# Substitutions in a minibinder against a Rhizobium RES family NAD+ phosphorylase

Target sequence: MIQAHLFRITKEMYAQSLIELVSGAGGLRVAGRWHAKGSRVTYFASSRALGLLEHLVHLNIHPNETTLPLVAAHIEMPARFLSPEYTREITSTELYALDPHWRMPDSQTCLKIGATWYKDAAHLFLKVPSAVLPEESNLVLNSSHTAIGELIADASFSVTSISIDPRITAILDSNQIAKRGGL

Starting binder sequence: NKEREYYEEELTWSLPAAKQVYKIKLKRFSKVPGLSKEEIEERASEVIQRKFGGPIQKLVEYLLFN

All structures and binding effects were computational predictions, not experimental measurements.

## Trial 1: p.Tyr6Gln and p.Phe52Gly

Binder Tyr6, in helix 1, lay against target Arg29, and Phe52, in helix 2, against target Ile19 and Ile152. The predicted call on replacing both was greatly reduced binding, so the starting design remained the parent, the design on which the next trial was built. Gln6 made no lasting contact, Gly52 only grazed target Gln16, and the binder shifted. Removing a ring from two hydrophobic side chains was a likely cost.

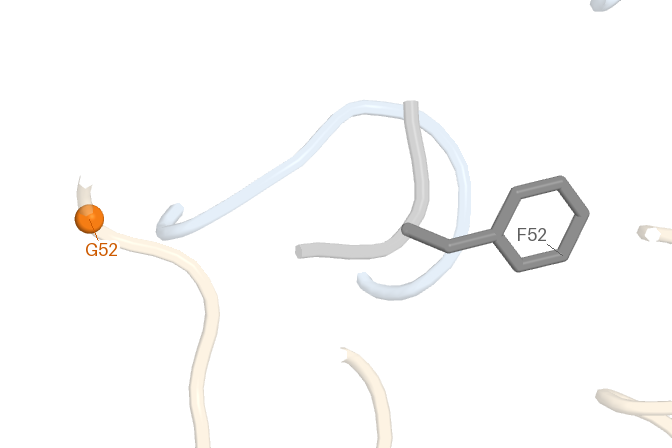
The p.Phe52Gly site, with the old binder overlaid on the new pose (old side chain gray, new orange; target residues, blue in close-ups, are too distant to appear). These views use one predicted model apiece and draw its polar contacts as dashes; only those that persist from model to model count as bonds in the text.

## Trial 2: p.Tyr6Glu and p.Gly53Ser

Binder Tyr6 rested on target Arg29, while Gly53 had no stable partner. The variant was predicted to bind about as tightly as the parent, which was kept. Glu6 formed a salt bridge with Arg29, perhaps compensating for the lost ring, and Ser53 stayed unengaged.

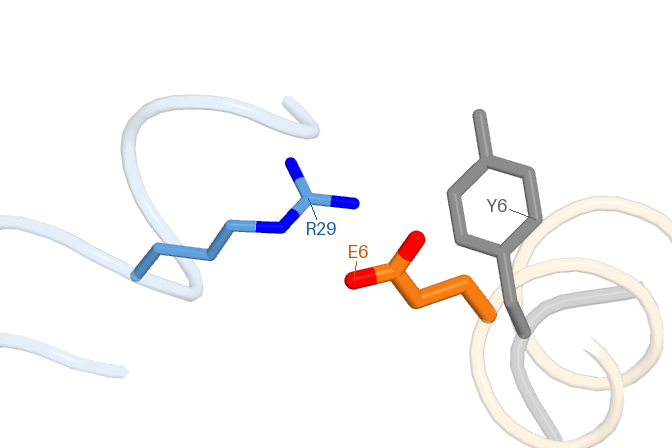
The p.Tyr6Glu substitution beside target Arg29.

## Trial 3: p.Glu9Thr and p.Arg28Gln

Binder Glu9 formed a salt bridge with target Arg29 and a backbone hydrogen bond with Arg40. Binder Arg28 paired with target Asp154 but lay near the like-charged Arg80. Together, the substitutions appeared binding-neutral in the prediction, and the parent stood. Thr9 lost both contacts, while Gln28 hydrogen-bonded to Asp154. Relief of repulsion may have offset the lost salt bridges.

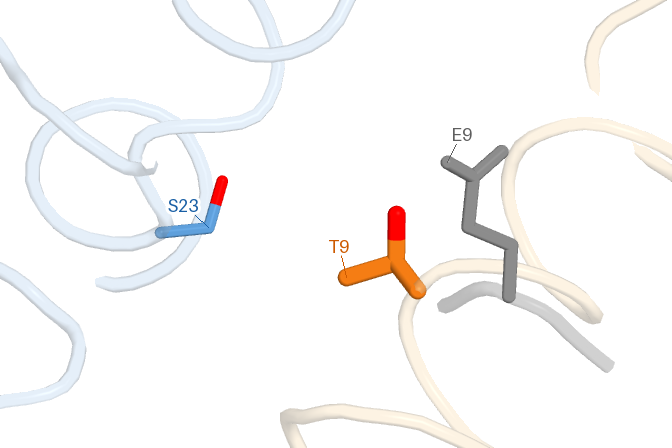
The p.Glu9Thr site near target Ser23, with the old binder overlaid on the new pose.

## Trial 4: p.Tyr6Glu and p.Ser14Thr

Binder Tyr6 touched target Arg29; Ser14 had no regular contact. The computed verdict was beneficial, and this variant became the parent. Neither new residue held a contact. Binder Glu9 switched its salt bridge from target Arg29 to Arg40, and binder Glu10 lost its own with Arg40. These contacts did not explain the gain.

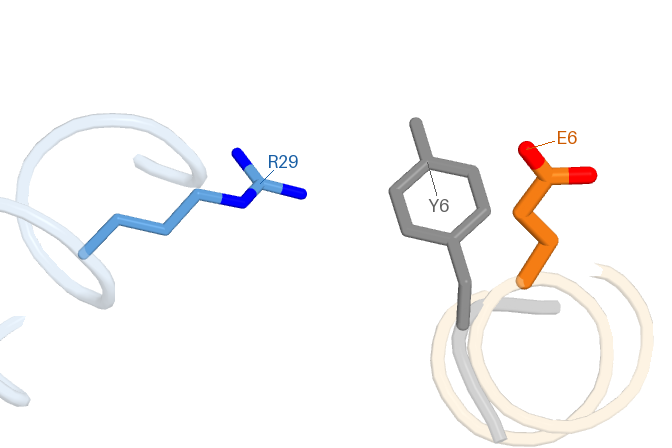
The p.Tyr6Glu substitution and target Arg29.

## Trial 5: p.Glu9Ser, p.Gln20Met and p.Ile24Gly

Binder Glu9 paired with target Arg40, Gln20 hydrogen-bonded to the backbone of target Gly149, and Ile24 covered target Gly149 and Glu150. The variant showed sharply reduced predicted binding and was discarded. Ser9 hydrogen-bonded to Arg40 and Met20 reached target Ile148, but Gly24 touched nothing, and binder Val21 and Lys25 lost their packing against target Ala153. Glycine removes surface and destabilizes helices, which may have loosened this stretch.

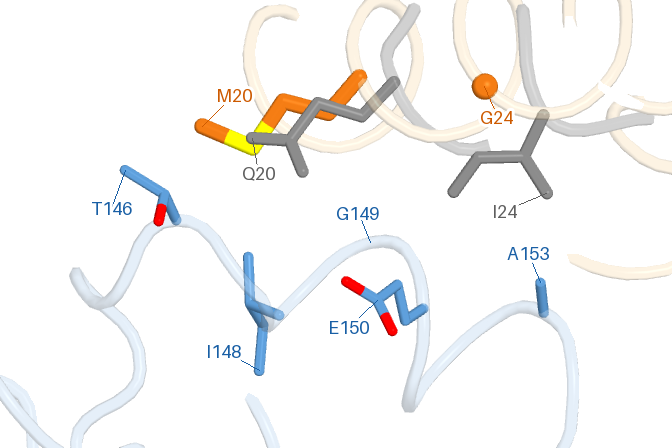
The p.Gln20Met and p.Ile24Gly substitutions with target Thr146, Ile148, Gly149, Glu150 and Ala153.

## Trial 6: p.Lys51Pro and p.Phe52Gln

Binder Lys51 hydrogen-bonded to the backbone of target Ile152, Ala153 and Ala155, while Phe52 sat on target Ile19 and Ile152. The substitutions made for a much worse binder in the model and were dropped. Neither new residue engaged the target. Proline cannot donate hydrogen bonds and can distort a helix, and polar glutamine probably suited the isoleucines poorly.

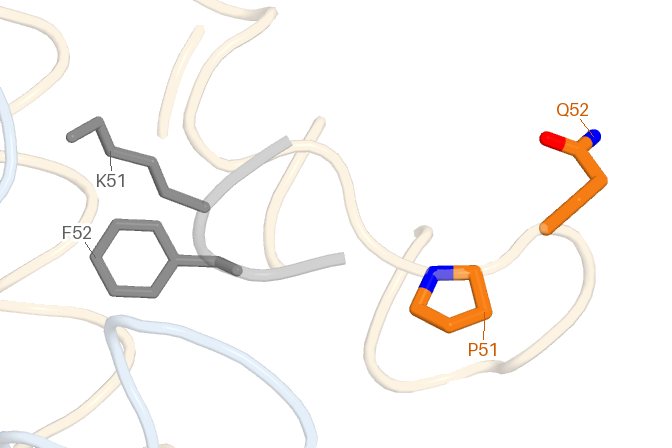
The p.Lys51Pro and p.Phe52Gln sites, with the old binder overlaid on the new pose and no target residue near enough to draw.

## Trial 7: p.Arg28Ala, p.Lys51Gln and p.Phe52Trp

Binder Arg28 paired with target Asp154, Lys51 bonded to the nearby target backbone, and Phe52 met the two isoleucines. The prediction was reduced binding, so the parent stayed. Trp52 retained both isoleucine contacts, but Ala28 had no partner and Gln51 merely lay against target Ile19. The missing polar bonds or the bulkier ring could have been responsible.

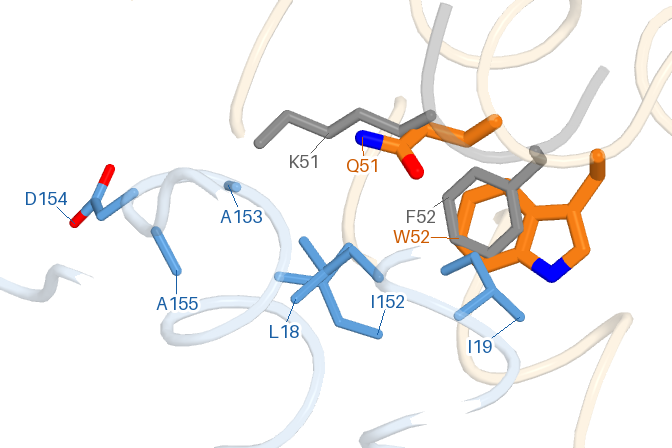
The p.Lys51Gln and p.Phe52Trp substitutions with target Leu18, Ile19 and Ile152 through Ala155.

## Trial 8: p.Gly54Pro and p.Glu61Asn

Binder Gly54 and Glu61, both in helix 2, had no persistent target contacts. The resulting binder was predicted to be tighter and replaced the parent. Neither new residue engaged the target. Elsewhere, binder Glu6 gained a salt bridge with target Arg29 and Glu9 reached target Leu28, while Trp13 left target Ile19 and Ile152. Proline may have stiffened the backbone usefully, but its effect was not isolated.

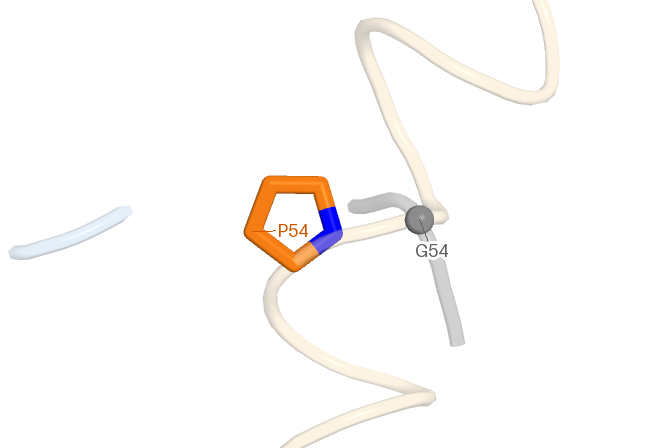
The p.Gly54Pro site, with the old binder overlaid on the new pose and no target residue in drawing range.

## Trial 9: p.Ile24Met, p.Lys25Arg and p.Pro55Tyr

Binder Ile24 touched target Gly149 and Glu150, Lys25 bonded to the backbone of target Ala153, and Pro55 rested on target Ser17 and Ile19. In combination, the substitutions appeared to disfavor modelled binding and were not retained. Met24 and Arg25 preserved the old contacts, Arg25 added a salt bridge with target Asp154, and Tyr55 met target Ile19 and Glu20. Binder Glu10 lost a hydrogen bond to target Ser23, but the contacts offered no clear explanation.

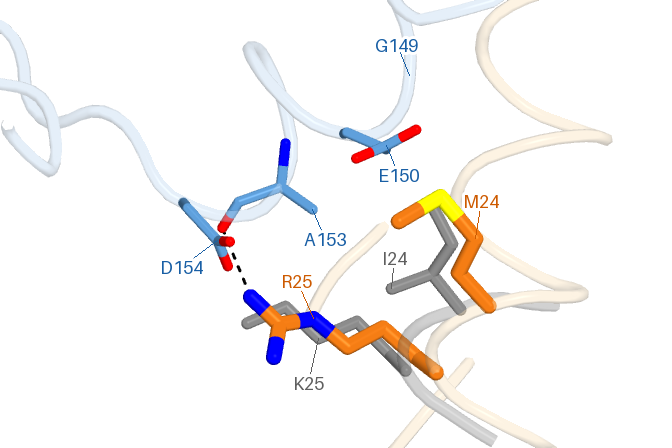
The p.Ile24Met and p.Lys25Arg substitutions with target Gly149, Glu150, Ala153 and Asp154.

## Trial 10: p.Glu10Asp and p.Lys58Met

Binder Glu10 contacted target Ser23, Ala25 and Arg40, and Lys58 formed a salt bridge with target Glu20. The predicted verdict was detrimental, leaving the parent in place. Asp10 kept only the Arg40 salt bridge, and Met58 had no partner. Shorter reach at one site and lost charge at the other were both plausible causes.

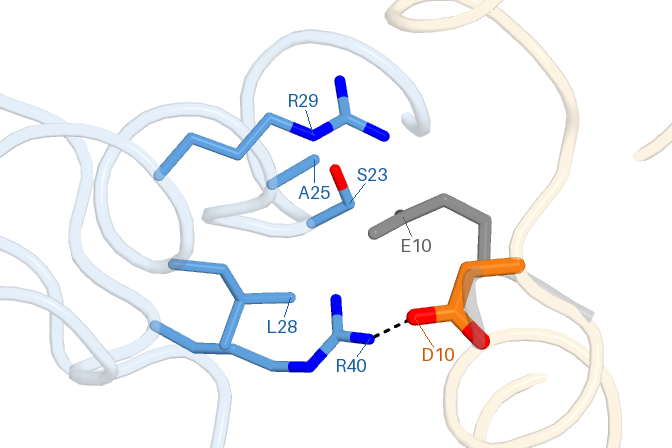
The p.Glu10Asp substitution with target Ser23, Ala25, Leu28, Arg29 and Arg40.

## Trial 11: p.Pro16Gln, p.Lys25Met and p.Gln57Glu

Of these binder residues, only Lys25 engaged the target, through packing and a backbone hydrogen bond at Ala153. The variant showed improved predicted binding and became the parent. Met25 only brushed Ala153, and Gln16 and Glu57 made no lasting contacts, so the interface did not explain the gain. Removing a proline may have steadied helix 1.

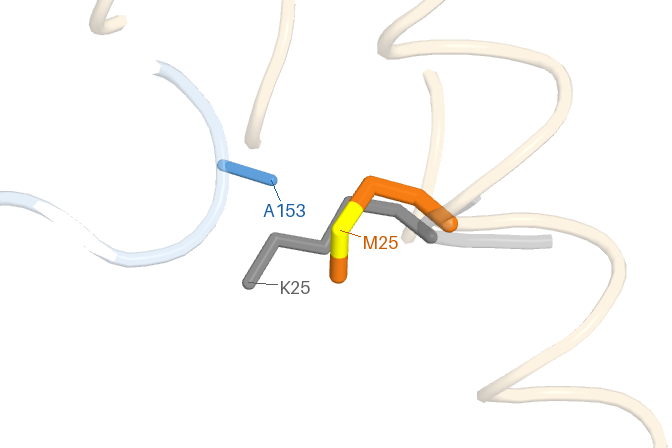
The p.Lys25Met substitution beside target Ala153.

## Trial 12: p.Ile24Gln and p.Lys51Met

Binder Ile24 lay over target Gly149 and Glu150, and Lys51 made its three hydrogen bonds to the target backbone. The substitutions made for a worse predicted binder and were set aside. Gln24 touched only Glu150; Met51 still leaned on target Ile152 but lost the hydrogen bonds. Methionine mimics lysine's hydrocarbon stem without its amino group, which probably mattered here.

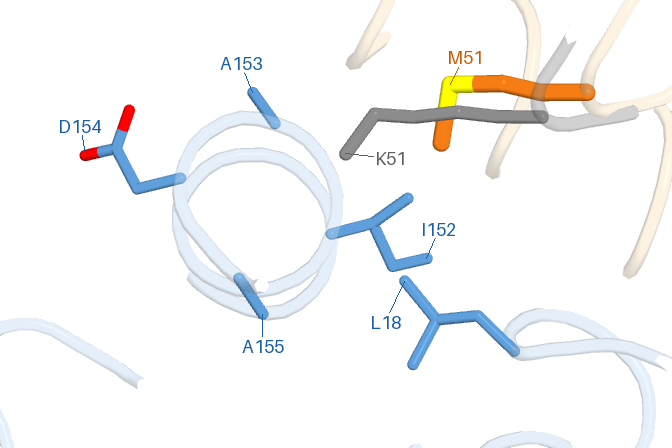
The p.Lys51Met substitution with target Leu18 and Ile152 through Ala155.

## Trial 13: p.Glu6Phe and p.Lys19Ser

Binder Glu6 packed and paired with target Arg29, whereas binder Lys19 had no stable contact. The predicted call was essentially no effect on binding, and the parent was kept. Phe6 lay against target Ala25 and Arg29, and Ser19 remained free. Binder Glu3 took up a salt bridge with Arg29, possibly standing in for Glu6.

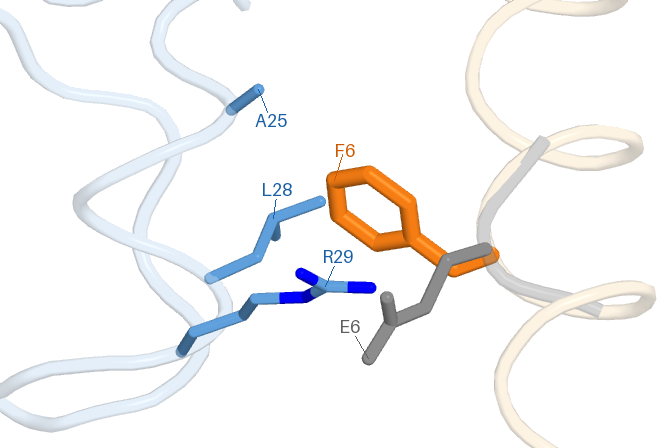
The p.Glu6Phe substitution with target Ala25, Leu28 and Arg29.

## Trial 14: p.Trp13Asn and p.Phe52Val

Binder Trp13 nestled among target Val22, Ser23, Arg40, Ser143 and Ile148, hydrogen-bonding to the Ser143 backbone. Binder Phe52 covered target Ile19 and Ile152. The variant was predicted to bind far more loosely than the parent and was rejected. Asn13 touched only Arg40, and Val52 left the isoleucines, making a backbone hydrogen bond with target Ser17. Both side chains were probably too small to replace the rings.

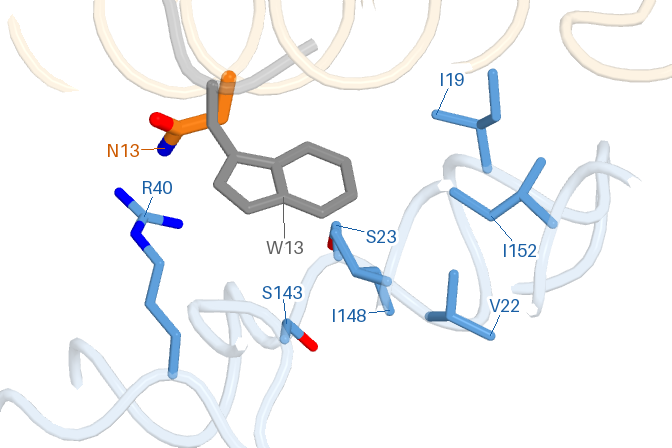
The p.Trp13Asn substitution with target Ile19, Val22, Ser23, Arg40, Ser143, Ile148 and Ile152.

## Trial 15: p.Glu6Lys, p.Glu9Gln and p.Phe52Glu

Binder Glu6 paired with target Arg29, Glu9 contacted target Leu28 and Arg40, and Phe52 occupied the isoleucine patch. Together, the substitutions appeared to strongly disfavor computed binding, and the parent stood. Lys6 placed positive charge beside Arg29, and Gln9 made only glancing contacts. Glu52 touched target Ile19 and Ser17 but lost Ile152. Repulsion and a charge on hydrophobic surface may both have contributed.

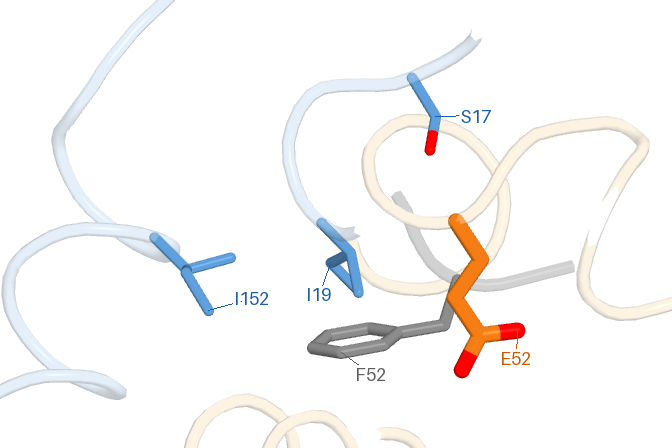
The p.Phe52Glu substitution with target Ser17, Ile19 and Ile152.

## Trial 16: p.Glu6Leu and p.Phe52Tyr

Binder Glu6 again began paired with target Arg29, and Phe52 against the isoleucines. The modelled verdict was strongly detrimental, and the parent was retained. Leu6 scarcely reached Arg29. Tyr52 kept both isoleucine contacts, but binder Pro55 left target Ser17 and Ile19, and Lys58 lost target Glu20. The added hydroxyl may have displaced helix 2, although the lost salt bridge at position 6 could also have counted.

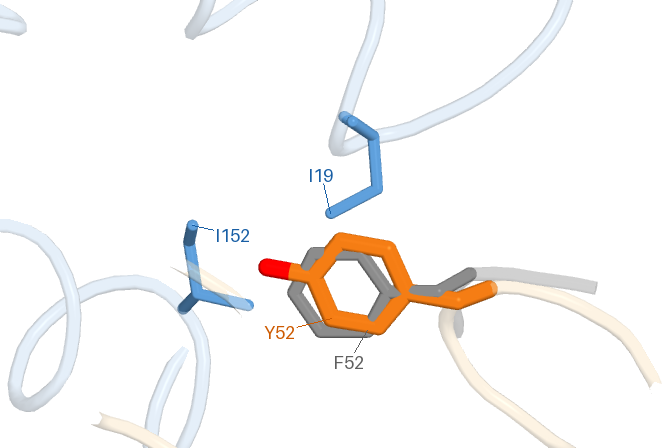
The p.Phe52Tyr substitution with target Ile19 and Ile152.

## What the target wanted from a binder

The best design came from trial 11 and was predicted to bind far better than the start, with a confidently modelled interface. It carried p.Tyr6Glu, p.Ser14Thr, p.Pro16Gln, p.Lys25Met, p.Gly54Pro, p.Gln57Glu and p.Glu61Asn.

Best sequence: NKEREEYEEELTWTLQAAKQVYKIMLKRFSKVPGLSKEEIEERASEVIQRKFGPPIEKLVNYLLFN

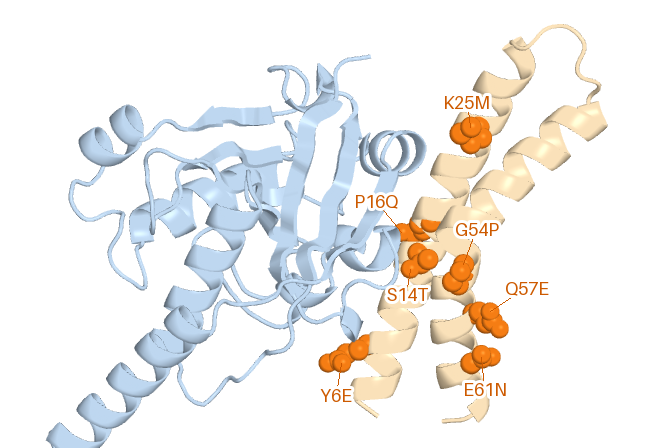
The final complex, with the target pale blue, the binder pale orange and side chains that differ from the start as orange spheres.

No substitution was tested alone, so each preference was an inference. The predictions favored a hydrophobic center: binder Trp13 against target Val22 and Ile148, and Phe52 on target Ile19 and Ile152. Every variant that replaced Phe52 fared worse, even with another aromatic. They also favored Lys51 as a hydrogen-bond donor to the target backbone, with Gln20, Val21 and Ile24 along the target helix around Gly149.

At the edges, the predictions favored the long acidic side chain of binder Glu10 facing target Arg29 and Arg40, Lys58 opposite target Glu20, and Pro55 against target Ser17 and Ile19. Binder position 6 accepted glutamate or an aromatic ring, and positions 9 and 28 tolerated neutral polar residues. The gains came with substitutions mostly outside direct contact. The changes to avoid were shrinking the two central rings, removing the amino group of Lys51, placing glycine at position 24 and bringing positive charge up to target Arg29.